The starting design is a nanobody (VHH) that sits against human IgGFc-binding protein (FCGBP) with all three of its CDR loops. The structures and binding effects described here are inferred by computation, not observed in experiments.

Target sequence: AECQAWGDPHYVTLDGHRFNFQGTCEYLLSAPCHGPPLGAENFTVTVANEHRGSQAVSYTRSVTLQIYNHSLTLSARWPRKLQVDGVFVTLPFQLDSLLHAHLSGADVVVTTTSGLSLAFDGDSFVRLRVPAAYAGSLCGLCGNYNQDPADDLKAVGGKPAGWQVGGAQGCGECVSKPCPSPCT

Starting nanobody: EVQLLESGGGEVQPGGSLRLSCAASGFTFDWYAINWYRQAPGKQREWVSTITSGGDTYYAESVKGRFTISRDNAKNTLYLQMSSLRAEDTAVYYCARDFYEESGYDYWGQGTLVTVKP

Here is the predicted structure of the unmutated complex.
């Protein structure tokens, strides 16, 4: 299944739940929060969001995949580039037999031997594909991957800001008015 | 390449109305919030209005109740309906997609001049 974030931003979870969320911090997009299923690789995907002029909305600035004890970051600040452990690499990039990264149009696409696929268009559009082996084990903005869209935000009381993992406190970034959801 | 082209400016008497248009290309218009800004002679550029991709609208206090922002996603076009115009509304009006000021990218149009005669 595929989780997406795009534009200012819209989200669709691994279970098809759709929502909008205007936070400006760092958030958990997906991870196996109680450990991965037996035989599956652990991973964490986070997004860092920002305002880009208007204070009414935010956009995905960057997305980071942590897997295999490495950190891979894609960012709107340097489109069509990839950092691995904080260092720019040449695309296409191969990390042993574990993962491959390449350009596809505007996207940088990372695919792993574990079956994950992460793409970012260098502007706002994130796509995360997660293999069925992770079903029922995930948490974050992408939901719990249980084929029930209605419960995807239940762990945070329906408030996507509950998935904040970094950045400034709460809605401090909503300087011109109170943040709506999830700081509202 | 992102392109934004404003039109519809002109001269108008106080209390009059104008409708500005902004034609957009080079990006997926219906994904992004789009803005109107204005810059009066000798002043800094100021935010006027925003419409989100979902259609929510926001206005600066100085124009609230007089200006209406709208969008037609099928035509990739942004509008600003201005009513009850005042001399202080005289400015060059710009449409802009939200942009990375820190990264140096700009998604601004060339602007359209609105003059409200005293």
């Amino acid at each position: 299944a595929e989780c997406q974030a795009w534009g200012d931003p819209h989200y669709v979870t691994l279970d098809g739940h759709r929502f909008n969320f205007q936070g400006t911090c760092e958030y958990l997009l997906s991870a196996p929060c109680h450990g991965p299923p037996l035989g599956a690789e652990n991973f964490t995907v986070t997004v860092a969001n920002e305002h880009r002029g208007s204070q009414a909305v935010s956009y995905t600035r960057s997305v980071t995949l942590q897997i295999y004890n490495h950190s891979l970051t894609l960012s709107a600040r340097w489109p069509r580039k990839l950092q691995v452990d904080g260092v720019f690499v040449t695309l296409p990039f191969q990390l042993d037999s574990l993962l491959h990264a390449h350009l596809s149009g505007a996207d940088v696409v990372v695919t792993t031997t574990s079956g994950l696929s992460l793409a970012f268009d260098g502007d706002s559009f994130v796509r995360l594909r997660v293999p069925a082996a992770y079903a029922g084990s995930l948490c974050g903005l992408c939901g719990n991957y249980n084929q029930d869209p209605a419960d995807d935000l239940k762990a945070v009381g329906g408030k996507p800001a509950g998935w904040q993992v970094g950045g400034a406190q709460g809605c401090g970034e909503c300087v011109s008015k109170p943040c709506p959801s999830p700081c509202t | 390449e992102v392109q934004l082209l404003e039109s519809g400016g002109g001269e108008v008497q106080p209390g009059g109305s104008l409708r500005l248009s902004c034609a957009a290309s080079g990006f997926t218009f219906d994904w992004y919030a789009i803005n109107w800004y204005r810059q009066a002679p000798g002043k800094q550029r100021e935010w006027v209005s925003t419409i989100t991709s979902g259609g929510d609208t926001y206005y600066a206090e100085s124009v609230k109740g007089r200006f209406t922002i709208s969008r037609d996603n099928a035509k990739n076009t942004l509008y600003l309906q201005m009513s009850s115009l005042r001399a202080e509304d005289t400015a060059v009006y710009y449409c802009a997609r939200d942009f990375y000021e820190e990264s140096g990218y700009d998604y601004w149009g060339q602007g359209t001049l609105v003059t409200v005669k005293p």

Numbering is sequential along each chain, and residues belong to the nanobody unless marked as the target's. In CDR1, W31 rests on target W6 and F125, Y32 hydrogen-bonds to target D123 and S124, and the backbone bonds to target D8. In CDR2, S53 bonds to target D8 and H10, while T50, T52 and Y58 line the target loop from S54 to V57. In CDR3, R97 forms a salt bridge with target D123, and D98, F99 and Y100 gather around target R52. This design is the first incumbent, the running best from which each mutant is made and against which it is judged.

The first mutant, E102->Y in CDR3, leaves predicted binding about the same. The glutamate has no steady partner, whereas the tyrosine lies against target H51, R52 and G53 and makes a backbone hydrogen bond with target R77. Added contact need not bring an advantage.

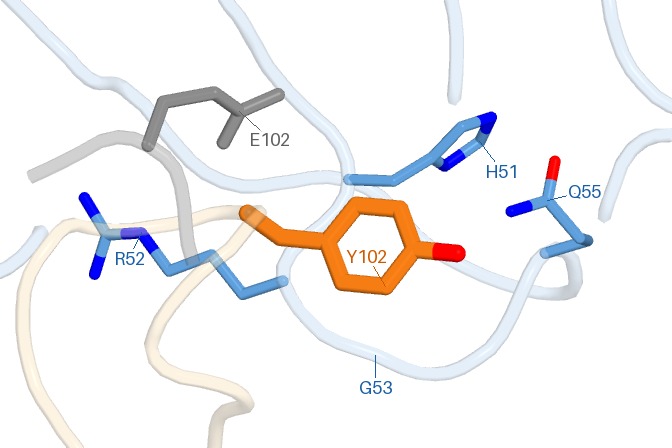
E102->Y near target H51, R52 and G53, with the old binder laid onto the new pose, the old side chain gray, the new one orange and target residues blue. Dashes in these pictures mark polar contacts in a single prediction; the text goes by what most predictions agree on, which may be fewer bonds.

Y100->R is also expected to bind much like the incumbent. The tyrosine hydrogen-bonds to target R52 and touches target A76. Arginine forms a salt bridge with target E50 but sits near the positive target R52 and R77, so attraction and repulsion may cancel.

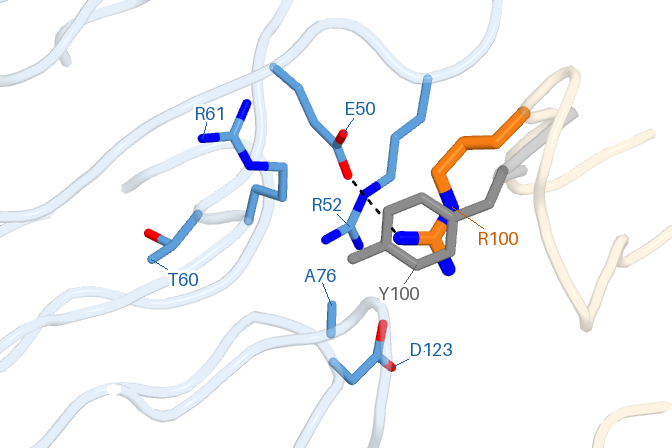
Y100->R among target E50, R52, A76 and D123.

With Y100->W, predicted binding again holds level. The larger ring trades target R52 and A76 for target E50 and R77, while D98 and Y105 make new interactions with target R52, perhaps compensating.

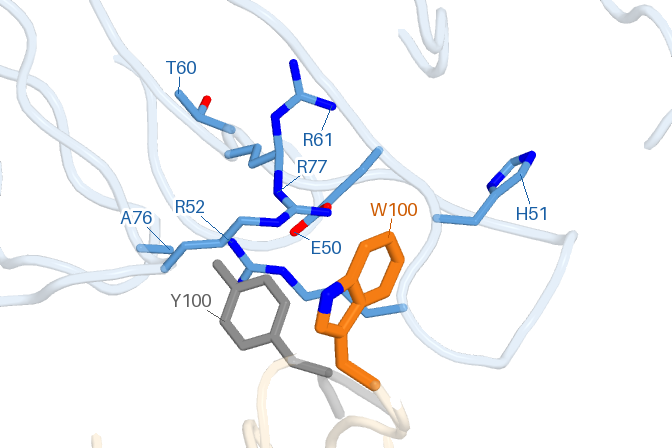
Y100->W beside target E50, R52, A76 and R77.

N35->Q + S103->E makes no clear difference to predicted binding. In CDR1, N35 only grazes target S54, whereas the longer glutamine hydrogen-bonds to its backbone. E103 forms a salt bridge with target R77 where serine had no steady contact. These gains may be offset as Y32 and A33 lose packing against target S124 and V57, respectively.

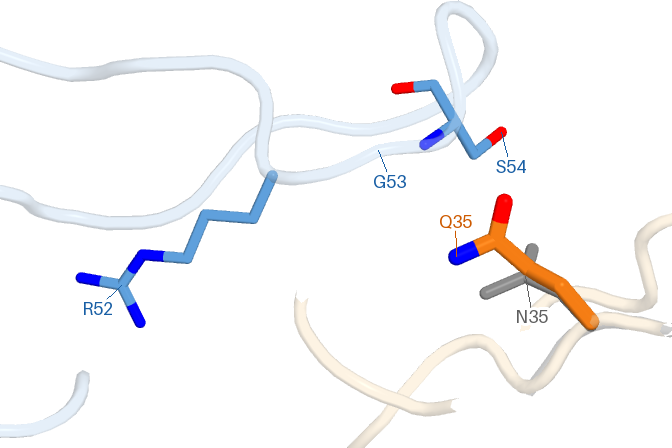
N35->Q next to target R52, G53 and S54.

F99->W + E101->D + Y105->F is neither a better nor a poorer predicted binder, so the starting design remains the incumbent. Position 99 bonds to target R52 backbone to backbone, which either residue can do. Position 101 stays out of steady contact, and 105 merely brushes the target before and after.

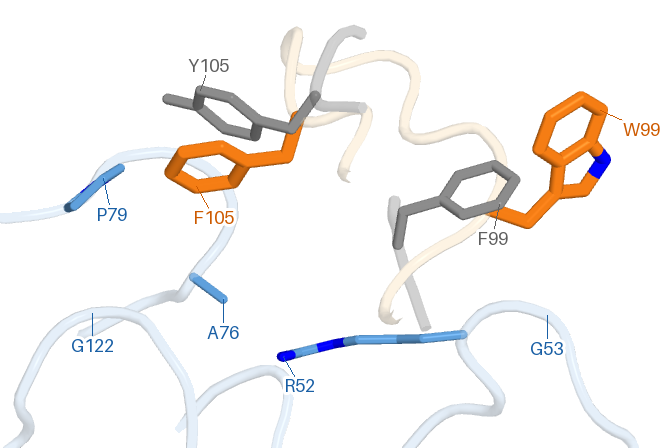
F99->W + Y105->F with target R52, G53, A76 and P79.

Y100->R + E102->Y is predicted to improve binding and becomes the incumbent. R100 still lies against target R52, but its salt bridge now goes to target D123. Y102 hydrogen-bonds to target E50 and covers target A76 and R77. Neither change helps alone, and each finds different partners in the pair. A plausible reading is that tyrosine occupies the patch around target E50 while arginine pairs with the other acid. Changes that are neutral separately can be worth combining.

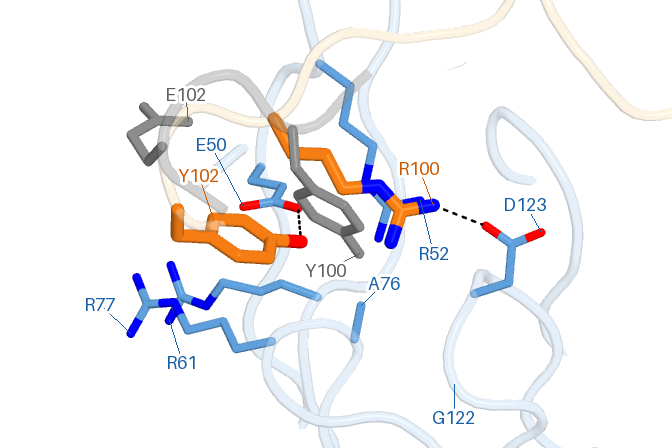
Y100->R + E102->Y among target E50, R52, A76, R77 and D123.

Built on that pair, G54->E + F99->L + D106->K is a better predicted binder, and all three changes are carried forward. Glutamate gives CDR2 a side chain that reaches target H10, where glycine had no steady contact. L99 preserves the backbone bond to target R52, and position 106 has no steady partner with either charge. The new CDR2 contact is a tempting explanation, but no mutant isolates it.

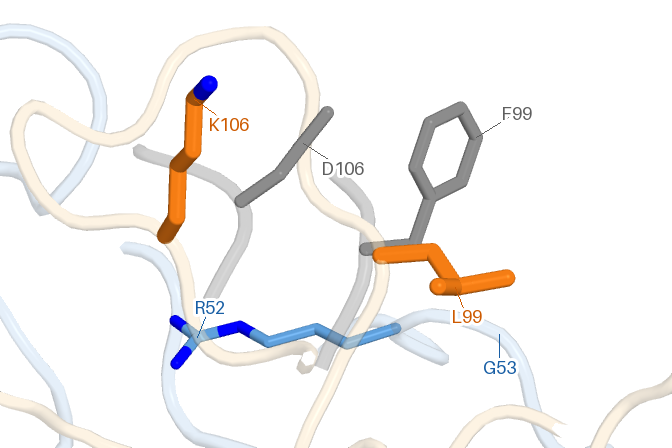
F99->L + D106->K with target R52 and G53.

N35->Q + D56->K + S103->E is expected to be a weaker binder and is dropped. Q35 again bonds to the backbone of target S54, position 56 makes no steady contact, and E103 only skims target A76. Meanwhile Y32 and A33 lose packing against target G7 and D8, and Y37 loses a hydrogen bond to target G53. Disturbing these neighbours may cost more than the new bond returns.

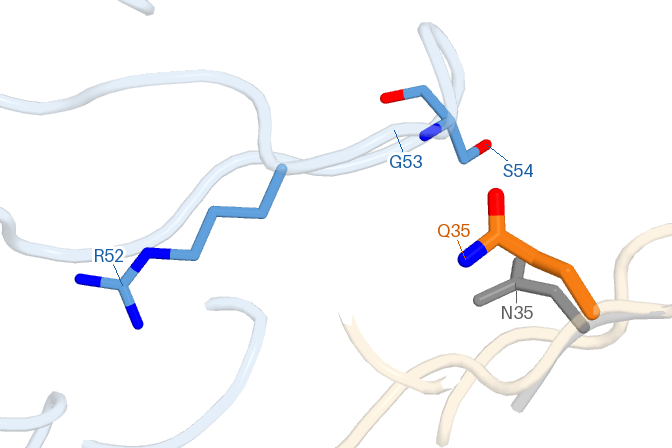
N35->Q beside the target loop of R52, G53 and S54.

N35->L + S103->Y is predicted to impair binding, leaving the incumbent in place. Both side chains gain contact: leucine settles against target G53 and S54, and tyrosine hydrogen-bonds to target R52. CDR1 contacts shift, however, with Y32 leaving target G7 and A33 losing its packing against target D8 and V57. That shift could matter, though neither change can be blamed alone.

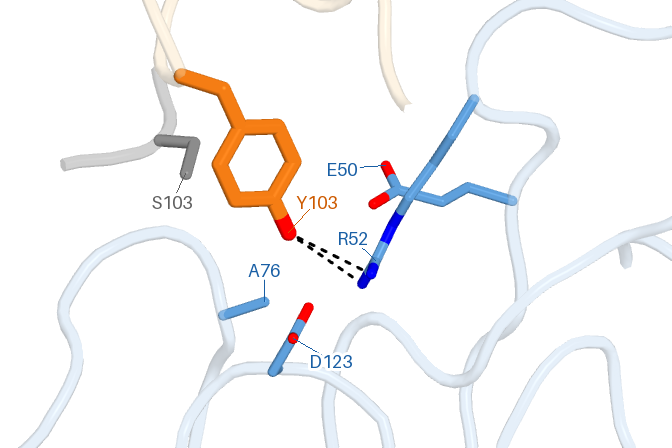
S103->Y near target E50, R52, A76 and D123.

For T28->R + D56->K + S103->E, predicted binding is essentially unchanged. Positions 28 and 56 have no steady partners before or after, and E103 hardly reaches target A76. The earlier mutant sharing K56 and E103 fared worse, which casts suspicion on its Q35 in this background, although R28 also differs.

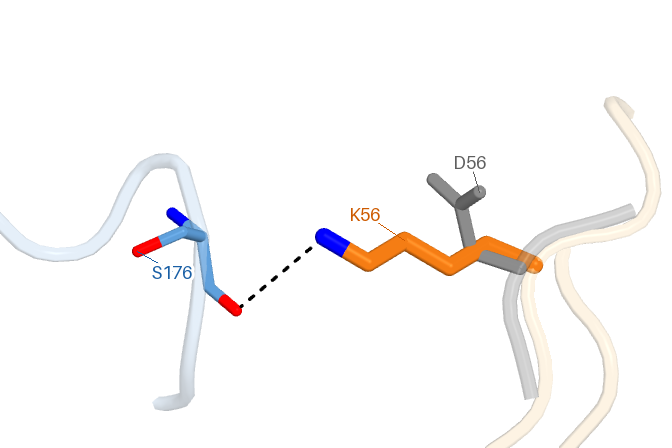
D56->K with target S176.

S103->E alone is a comparable predicted binder and is not kept. The glutamate rests against target P79 without the salt bridge seen earlier, and Y102 loses its hydrogen bond to target E50. Contacts seem to be exchanged with little net benefit.

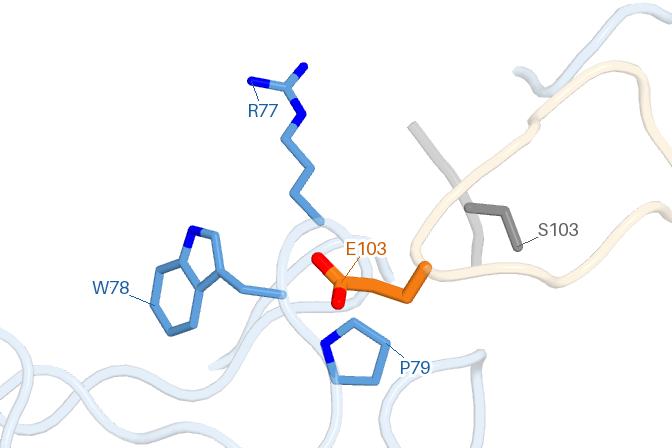
S103->E near target R77, W78 and P79, with the old binder laid onto the new pose.

N35->L + G104->D + Y105->T is expected to be a stronger binder and takes over as incumbent. Leucine lays a nonpolar side chain against target G53 and S54, where asparagine scarcely reached, although Y37 loses its bonds to that backbone. Positions 104 and 105 have no steady contacts before or after. Since L35 touches the same residues in the poorer mutant containing Y103, its packing cannot be the whole explanation. The accompanying changes may act through the shape of CDR3.

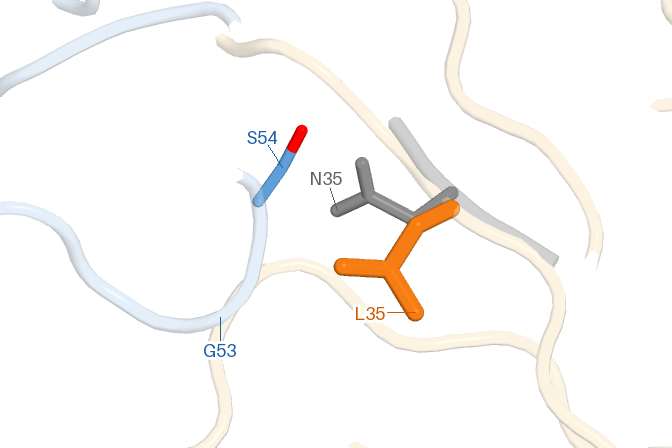
N35->L against target G53 and S54.

T28->R + D56->K + S103->Y has no appreciable effect on predicted binding. The two new positive side chains again find no steady partner. Y103 makes only glancing contact with target A76 and P79, while Y102 slips off target A76.

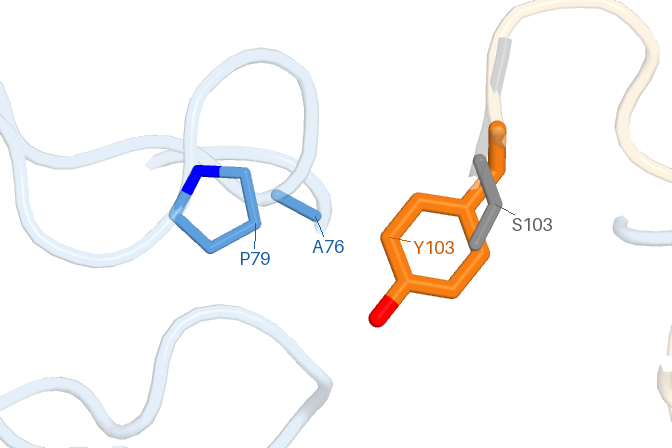
S103->Y beside target A76 and P79.

Y32->L + L35->Q + R100->Y is a far poorer predicted binder and is rejected. It cannot be placed reliably on the target, so only the old contacts offer clues. Leucine lacks the hydroxyl that lets Y32 bond to target D123 and S124, and tyrosine cannot replace the salt bridge from R100 to target D123. Glutamine also removes the leucine beside target G53 and S54. Stripping two partners from target D123 is a plausible cause, but the three effects cannot be separated.

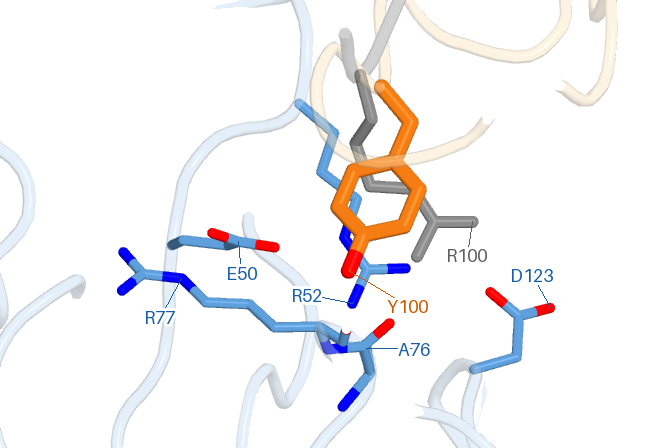
R100->Y among target E50, R52, A76, R77 and D123.

The best design overall therefore carries N35->L + G54->E + F99->L + Y100->R + E102->Y + G104->D + Y105->T + D106->K. It is a far better predicted binder than the start, and its interface is modelled with confidence.

Final nanobody: EVQLLESGGGEVQPGGSLRLSCAASGFTFDWYAILWYRQAPGKQREWVSTITSEGDTYYAESVKGRFTISRDNAKNTLYLQMSSLRAEDTAVYYCARDLREYSDTKYWGQGTLVTVKP

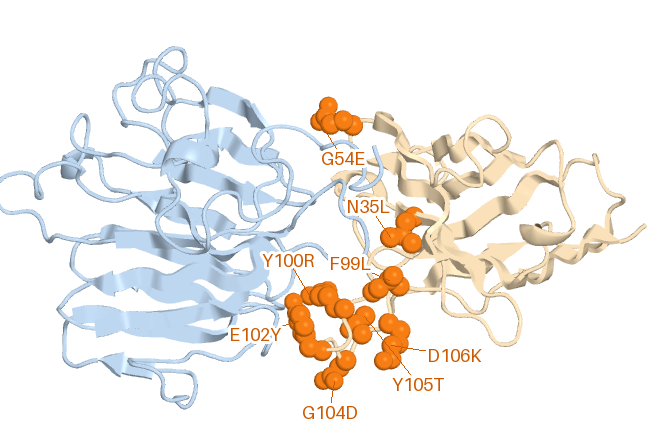
The final complex, with the target pale blue, the binder pale orange and side chains that differ from the start as orange spheres.

Against this target, the predictions favor keeping the original anchors: aromatic W31 on target W6 and F125, hydrogen-bonding Y32 at target D123 and S124, small A33 and S53 at target D8, and positive R97 at target D123. The clearest gain comes from arginine at 100 together with tyrosine at 102, which engage target D123 and E50. Position 99 works mainly through its backbone and appears to accept several hydrophobic side chains. Glutamate at 54, which finally touches target H10 and hydrogen-bonds to target N20, and leucine at 35, against target G53 and S54, are supported only alongside their accompanying changes.

The predictions offer no reward for positive charge at 28 and 56, or for glutamate or tyrosine at 103, and glutamine at 35 appears in no improved mutant. They argue against new contacts that come at the expense of CDR1's fit, and most strongly against replacing Y32, L35 and R100 together.